Designing a minibinder for a YbaK domain protein

The target is a YbaK/aminoacyl-tRNA synthetase-associated domain-containing protein from Bacillota.

Target sequence: MEELRILLNNSAVDFEILPNEKPILSVNDALGVYEICETAPTIIIKSEKGYFALLLSGDRDRIDFKQIKKILQCKNVRMASAEEVSEASGFEAGSVPLVGHHLPCVLDQHLLNYPYVYGGVGDANFTLKINPRDLIKVNDIVAEID

Starting binder, the first parent: MRPYTALAKTEENARLGKDALEENGALVEVKYKGGIYHVDFIAPEKAFFFLYYTLKFYGFRVLV

Co-folded model of the target and the binder:
Amino acid sequence: MEELRILLNNSAVDFEILPNEKPILSVNDALGVYEICETAPTIIIKSEKGYFALLLSGDRDRIDFKQIKKILQCKNVRMASAEEVSEASGFEAGSVPLVGHHLPCVLDQHLLNYPYVYGGVGDANFTLKINPRDLIKVNDIVAEID
Amino acid sequence: MRPYTALAKTEENARLGKDALEENGALVEVKYKGGIYHVDFIAPEKAFFFLYYTLKFYGFRVLV
């Protein structure tokens, strides 16, 4: 948490770390606090070239894996298992932070439709509120999807 | 541990979902009913938090 706060402050990003009244441990917990369209889940995928983090908008219905393969120039892409998420990111599945996992990222352009989005910090007791336009300042964005 | 259901329109997506769920320790049953694949599974609520997004982004309609 302190490391994340230092990173974000040093990067001149528009953010706020919000304490949750109750830990967010389920979909229902998150939906009880935030509109799903304002959420920014971080989804880990595995490819033959390694792991990538998809920074997605909660308003997206599905991922076009053909598009992902094309943009990343990969032949094989799938959603990482919970164990693979932990291995790749160092965070428990379901708790991958929006920033600080140090993986190459694909940015969902849908996030840019909102002044702020709400994502994880690696701790269920807190939520990161961040201007999505600042994600490129603190993540290695290697591709974008529309 | 709780029961959940996700719906897939194609056999391919139902197989992808079943594989992903089993890889993550869920007990899974797939039934074809009324033109759609019903993927029923049992998992802890915390595991479902992760699996919800996995299934959603594979194109399932996840019933919550």

All structures and changes in binding here are computed predictions, not laboratory measurements.

1. What does G59D do to binding? Prediction: It impairs binding. Gly59 sits in a binder loop and only grazes the target's Arg62. With aspartate there, the binder cannot be placed reliably on the target. An acid near an arginine might seem attractive, but glycine allows backbone shapes that other residues resist, and this loop may need that freedom. The parent keeps Gly59.

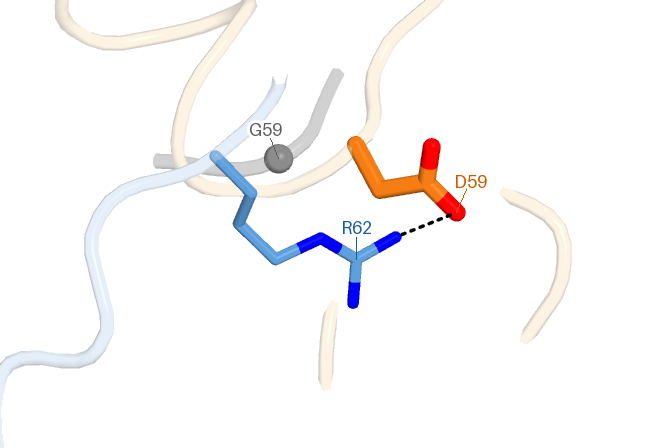
G59D near target Arg62, with the old side chain in gray, the new one in orange and target residues in blue. Each close-up shows one of several predicted models, with close polar atoms joined by dashes; the discussion ignores those that don't recur across predictions.

2. Does E23D leave affinity intact? Prediction: Yes, affinity stays about the same. Glu23, in the binder's first helix, rests against the target's Ser81 and lies near its like-charged Glu84. The shorter aspartate makes no lasting contact, which suggests that touching Ser81 from here contributes little. The edit is not carried forward.

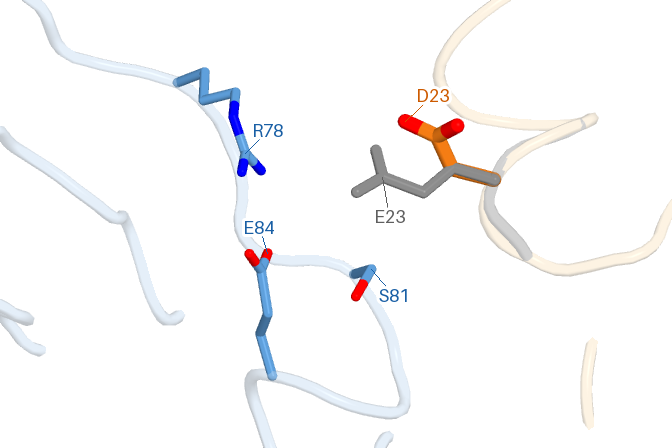
E23D with target Arg78, Ser81 and Glu84.

3. Does F49Y improve or worsen binding to the target? Prediction: Neither; it looks neutral. Phe49, in the binder's second helix, lies along the target's Ile24, Leu25, Ser26 and Val27. Tyrosine keeps most of that footprint, trading Ile24 for Gly94. The added hydroxyl seems to be tolerated without offering anything, and the parent stands.

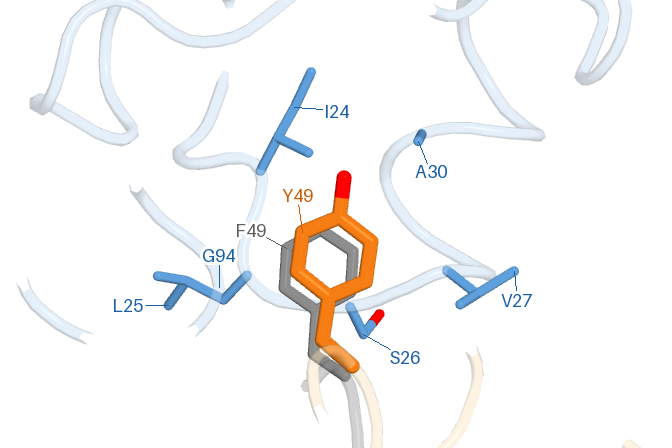
F49Y with target Ile24, Leu25, Ser26, Val27 and Gly94.

4. Would R61K help or hurt the interaction? Prediction: Neither, really. Neither arginine nor lysine at this binder loop position touches the target consistently. The edit also preserves the positive charge, so the interface has little to respond to. Arg61 stays in the parent.

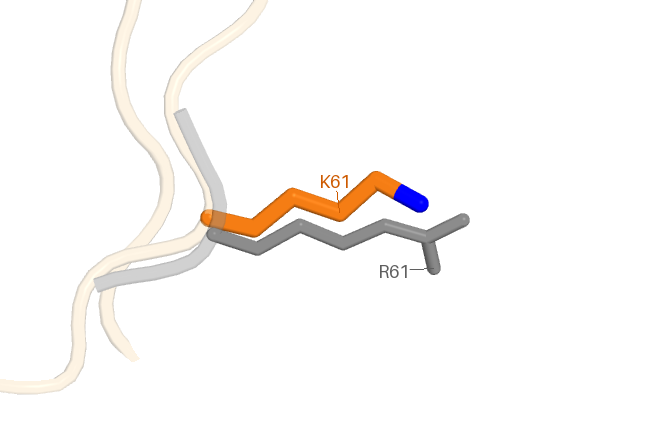
R61K, with no target residue near enough to be drawn.

5. How does Y58F change binding? Prediction: It erodes binding. Tyr58, in the binder's second helix, sits against the target's Phe65 and Met79 and hydrogen-bonds to the Met79 backbone. Phenylalanine lacks the hydroxyl, and this design has no dependable bound arrangement. In this parent, a large ring may need that polar anchor to sit well. The edit is dropped.

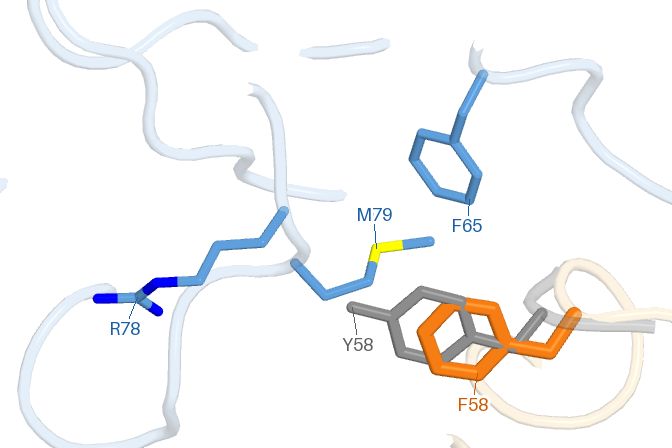
Y58F with target Phe65, Arg78 and Met79.

6. What does F49P do to binding? Prediction: It enhances binding greatly. Proline gives up the ring's contacts with target residues Ile24 to Val27 and makes no stable ones itself. Elsewhere, binder Lys56 gains contact with target Asp61, and binder Phe57 with target Met79. The binder's Lys46 loses its salt bridge to target Glu92, while its Tyr52 and Tyr53 ease away from target Val27 and Pro41, respectively. These exchanges do not readily explain the gain; perhaps a compact, rigid residue lets the helix settle differently. This design becomes the parent.

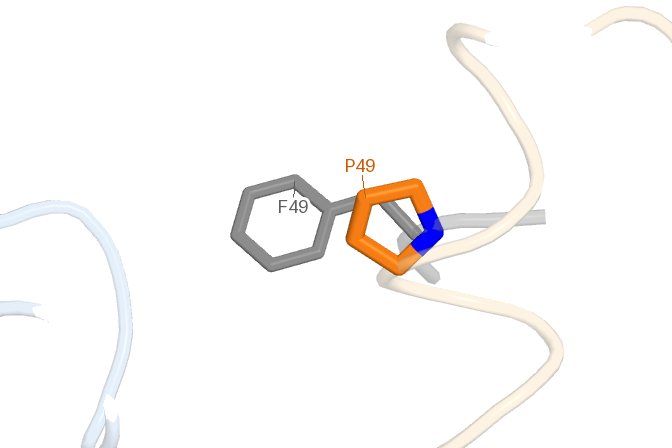
F49P, with the old binder laid onto the new pose and no target residue near enough to be drawn.

7. Does K56N leave affinity intact? Prediction: No, affinity drops sharply. Lys56, in the binder's second helix, leans on the target's Asp61, whereas asparagine only brushes Asp61 and Arg62. Binder Tyr53 and Phe57 pick up contacts with target Ile43 and Asp61, respectively, but these do not compensate. Lysine's reach, its positive charge or both probably suit this target loop, and the parent retains it.

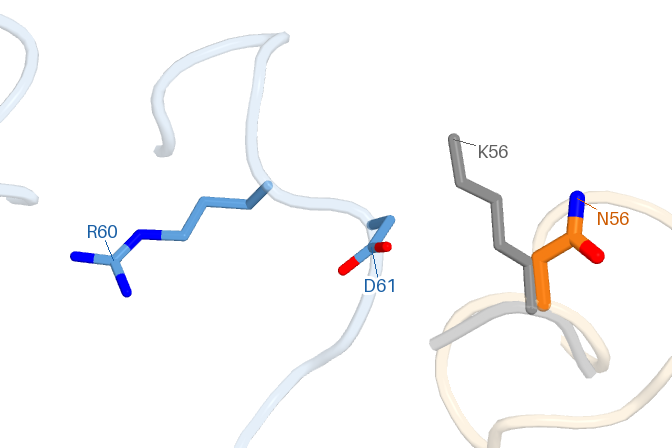
K56N with target Arg60 and Asp61.

8. Does N24Y improve or worsen binding? Prediction: It worsens it severely. Asn24, in the binder's first helix, nestles against the target's Ser81 and hydrogen-bonds to the backbone of its Ala82. With tyrosine, no convincing complex emerges. A bulky ring is probably hard to fit where a small amide approaches the target's backbone so closely. The parent is unchanged.

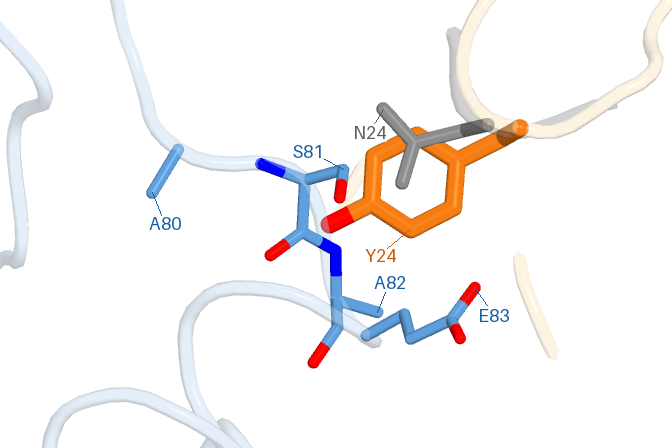
N24Y laid onto the parent's pose, with target Ala80, Ser81, Ala82 and Glu83.

9. Would K56A help or hurt the interaction? Prediction: It would hurt a great deal. Alanine removes most of the binder side chain that meets the target's Asp61, and the binder's placement becomes uncertain. Alanine favors helices, so poor helix formation is an unlikely cause. As with asparagine, the missing length or charge is the likelier one, and the binder keeps Lys56.

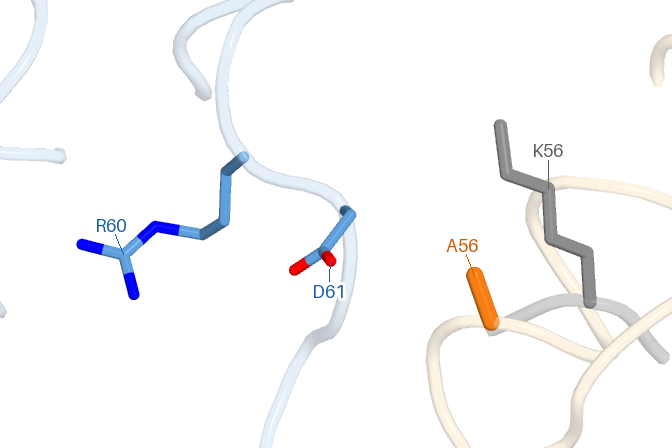
K56A with target Arg60 and Asp61.

10. How does Y53D change binding? Prediction: It boosts binding substantially. In the parent, Tyr53 of the second helix merely skims the target's Val27 and Asn28. Aspartate tucks against target Ser26 and Val27 and hydrogen-bonds to the Val27 backbone. A short carboxylate is a good partner for an exposed backbone NH, which plausibly explains the gain. Nearby, binder Pro49 now meets target Leu25, and binder Tyr52 meets Val27 and Asn28. Binder Lys56 and Phe57 let go of target Asp61 and Arg62, respectively, so those particular contacts appear dispensable. This design is the new parent.

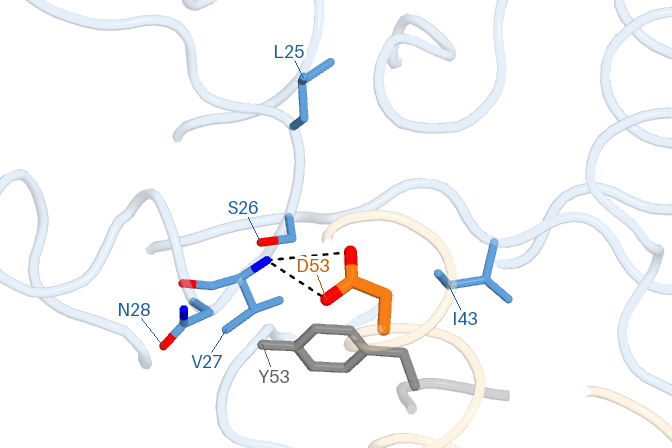
Y53D with target Leu25, Ser26, Val27, Asn28 and Ile43.

11. What does Y58L do to binding? Prediction: It enhances binding. Leucine keeps the contacts with the target's Phe65 and Met79 but gives up the backbone hydrogen bond, and binder Phe57 loses touch with Met79. Phenylalanine also lacks that bond and fares worse than tyrosine, so leucine's smaller, branched shape may fit this greasy patch without needing an anchor. The two edits are made in different parents, however, which limits the comparison. Y58L is carried forward.

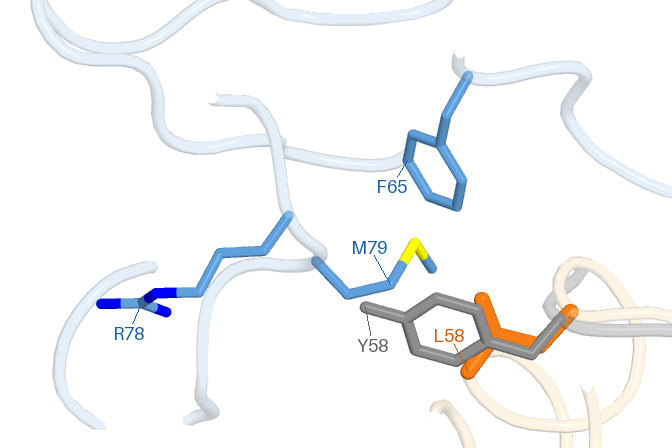
Y58L with target Phe65, Arg78 and Met79.

12. Does Y52F leave affinity intact? Prediction: No, affinity falls steeply. Tyr52, in the binder's second helix, lies against the target's Val27 and Asn28, while phenylalanine holds no persistent contact. Only the hydroxyl differs, so it may help position the ring on this partly polar surface, although no specific hydrogen bond accounts for the effect. The parent keeps tyrosine.

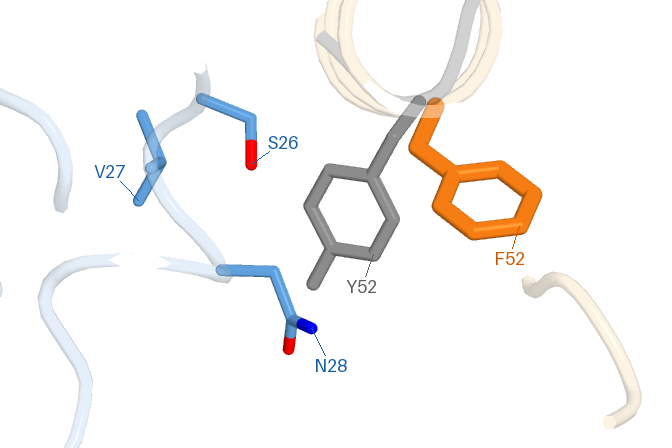
Y52F with target Ser26, Val27 and Asn28.

13. Does P49L improve or worsen binding? Prediction: It worsens it greatly. Binder Pro49 touches the target's Leu25; leucine reaches Ser26 as well, and binder Phe57 regains target Arg62. Yet binder Asp53 loses its hold on Ser26 and Val27, including the backbone hydrogen bond. A larger residue at position 49 may make its own contacts at the expense of more valuable ones a helical turn away. Proline stays.

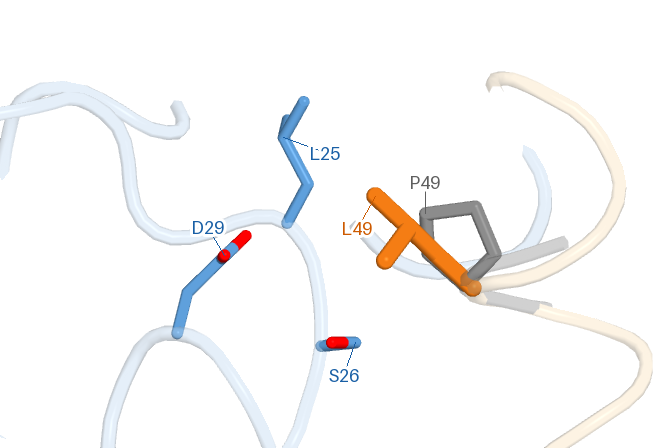
P49L with target Leu25, Ser26 and Asp29.

14. Would N24H help or hurt the interaction? Prediction: It would hurt. Like the binder's Asn24, histidine touches target Ser81 and hydrogen-bonds to the Ala82 backbone, so the local contacts do not explain the decline. Farther off, binder Asp53 no longer sits snugly against target Val27. Together with the tyrosine design, this hints that a ring here disturbs how the binder sits. The edit is set aside.

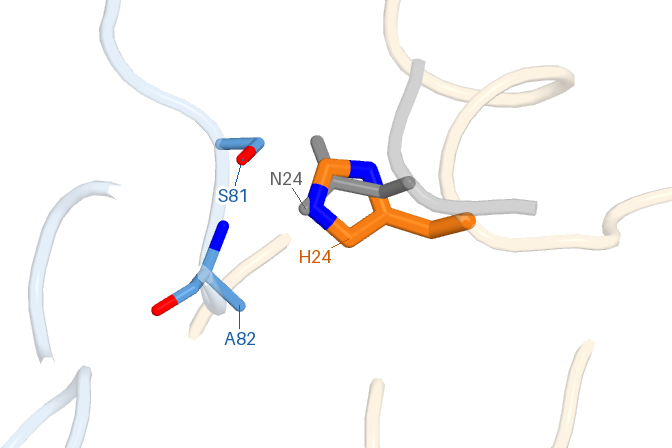
N24H with target Ser81 and Ala82.

15. How does E23Q change binding? Prediction: It leaves binding much as it is. Glutamine removes the binder's negative charge near target Glu84, hydrogen-bonds to target Arg78 and rests against Ser81. That looks favorable, but polar contacts often gain little over contact with water. As the aspartate design also suggests, this position seems to carry little weight. The parent keeps Glu23.

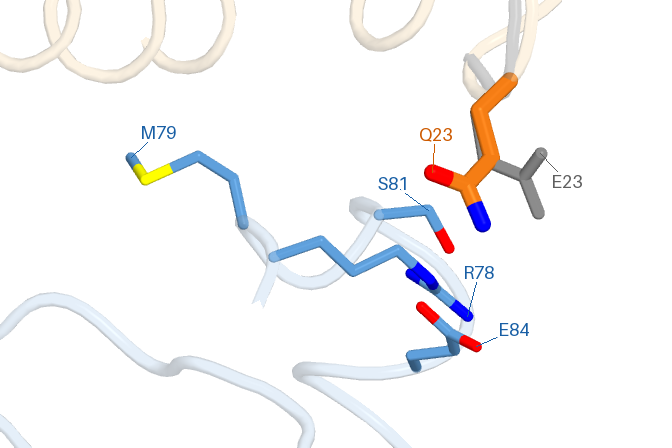
E23Q with target Arg78, Met79, Ser81 and Glu84.

16. What does Y52T do to binding? Prediction: It impairs binding. The binder's Tyr52 reaches target Val27 and Asn28, whereas threonine makes only glancing contact with Ser26. Threonine offers a hydroxyl without a ring, and phenylalanine a ring without a hydroxyl. Neither matches tyrosine, which suggests that reach and a polar tip work together here. The parent stands.

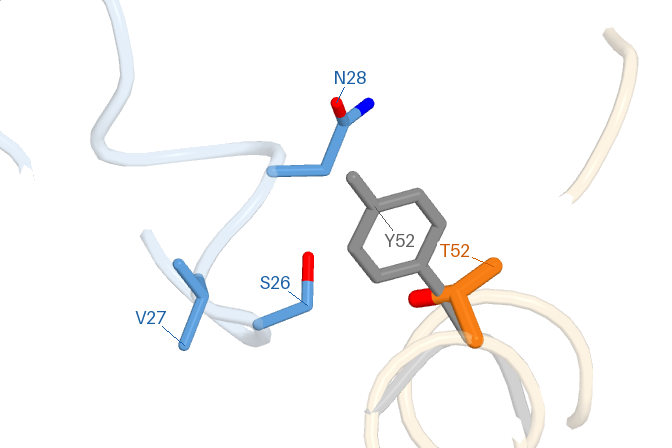
Y52T with target Ser26, Val27 and Asn28.

17. Does F50A leave affinity intact? Prediction: No, affinity drops a long way. Phe50, in the binder's second helix, covers the target's Ser81, Ala82, Val85 and Ala93, while alanine reaches only Ala93. Binder Tyr52 and Lys56 gain contacts with target Ser26 and Gly58, respectively, and binder Phe57 loses target Val27. Removing the ring probably leaves a largely hydrophobic patch unfilled. The edit is not kept.

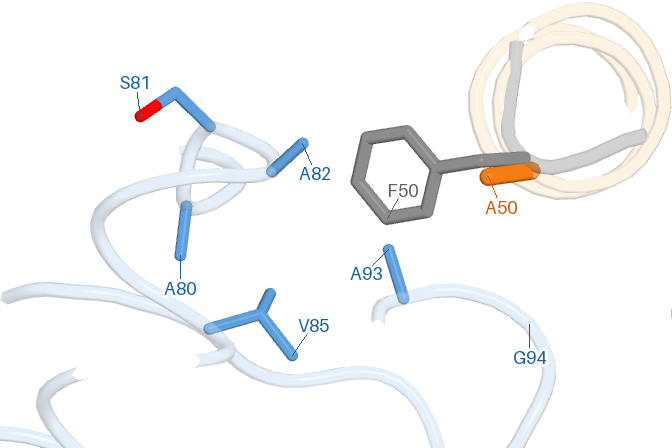
F50A with target Ser81, Ala82, Val85 and Ala93.

The best design overall is design 11, which carries F49P, Y53D and Y58L. It is predicted to bind far better than the starting binder, with a confidently modelled interface.

Final sequence: MRPYTALAKTEENARLGKDALEENGALVEVKYKGGIYHVDFIAPEKAFPFLYDTLKFLGFRVLV

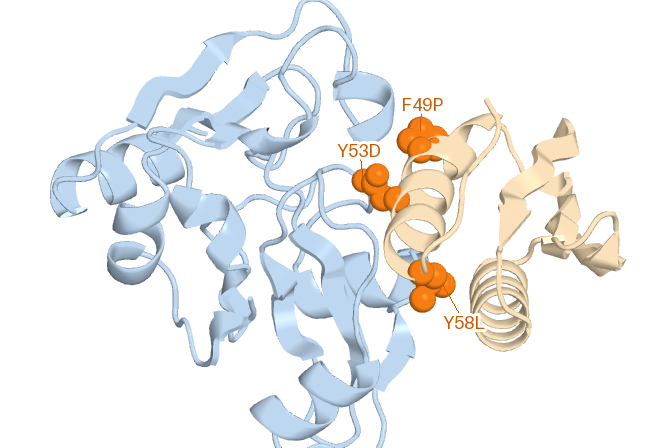
The whole final complex, with the target in pale blue, the binder in pale orange and the side chains from F49P, Y53D and Y58L as orange spheres.

The predictions favor a binder whose second helix combines hydrophobic packing with hydrogen bonds to the target's backbone. For packing, they favor a large ring at binder position 50 against target Ala82, Val85 and Ala93, and leucine at 58 against target Phe65 and Met79. Binder Phe57 spans target Val27, Pro41, Ile43, Leu56, Arg60 and Ile63, and binder Thr54 meets Met79, though no edit tests either.

For polar contacts, they favor aspartate at binder position 53 and a small asparagine at 24, bonded to the backbones of target Val27 and Ala82, respectively. Position 56 does best with the long, positive lysine, which in the final complex bonds to the backbone of target Gly58 and Arg60. Compact proline at binder position 49 and tyrosine at 52 complete the fit along target Leu25 to Asn28.

The predictions argue against rings at binder position 24, bulky residues at 49, shorter side chains at 50 or 56, and giving up either the ring or the hydroxyl at 52. In the starting binder, they also disfavor phenylalanine at 58 and aspartate at 59. Conservative edits at 23 and 61 make little predicted difference.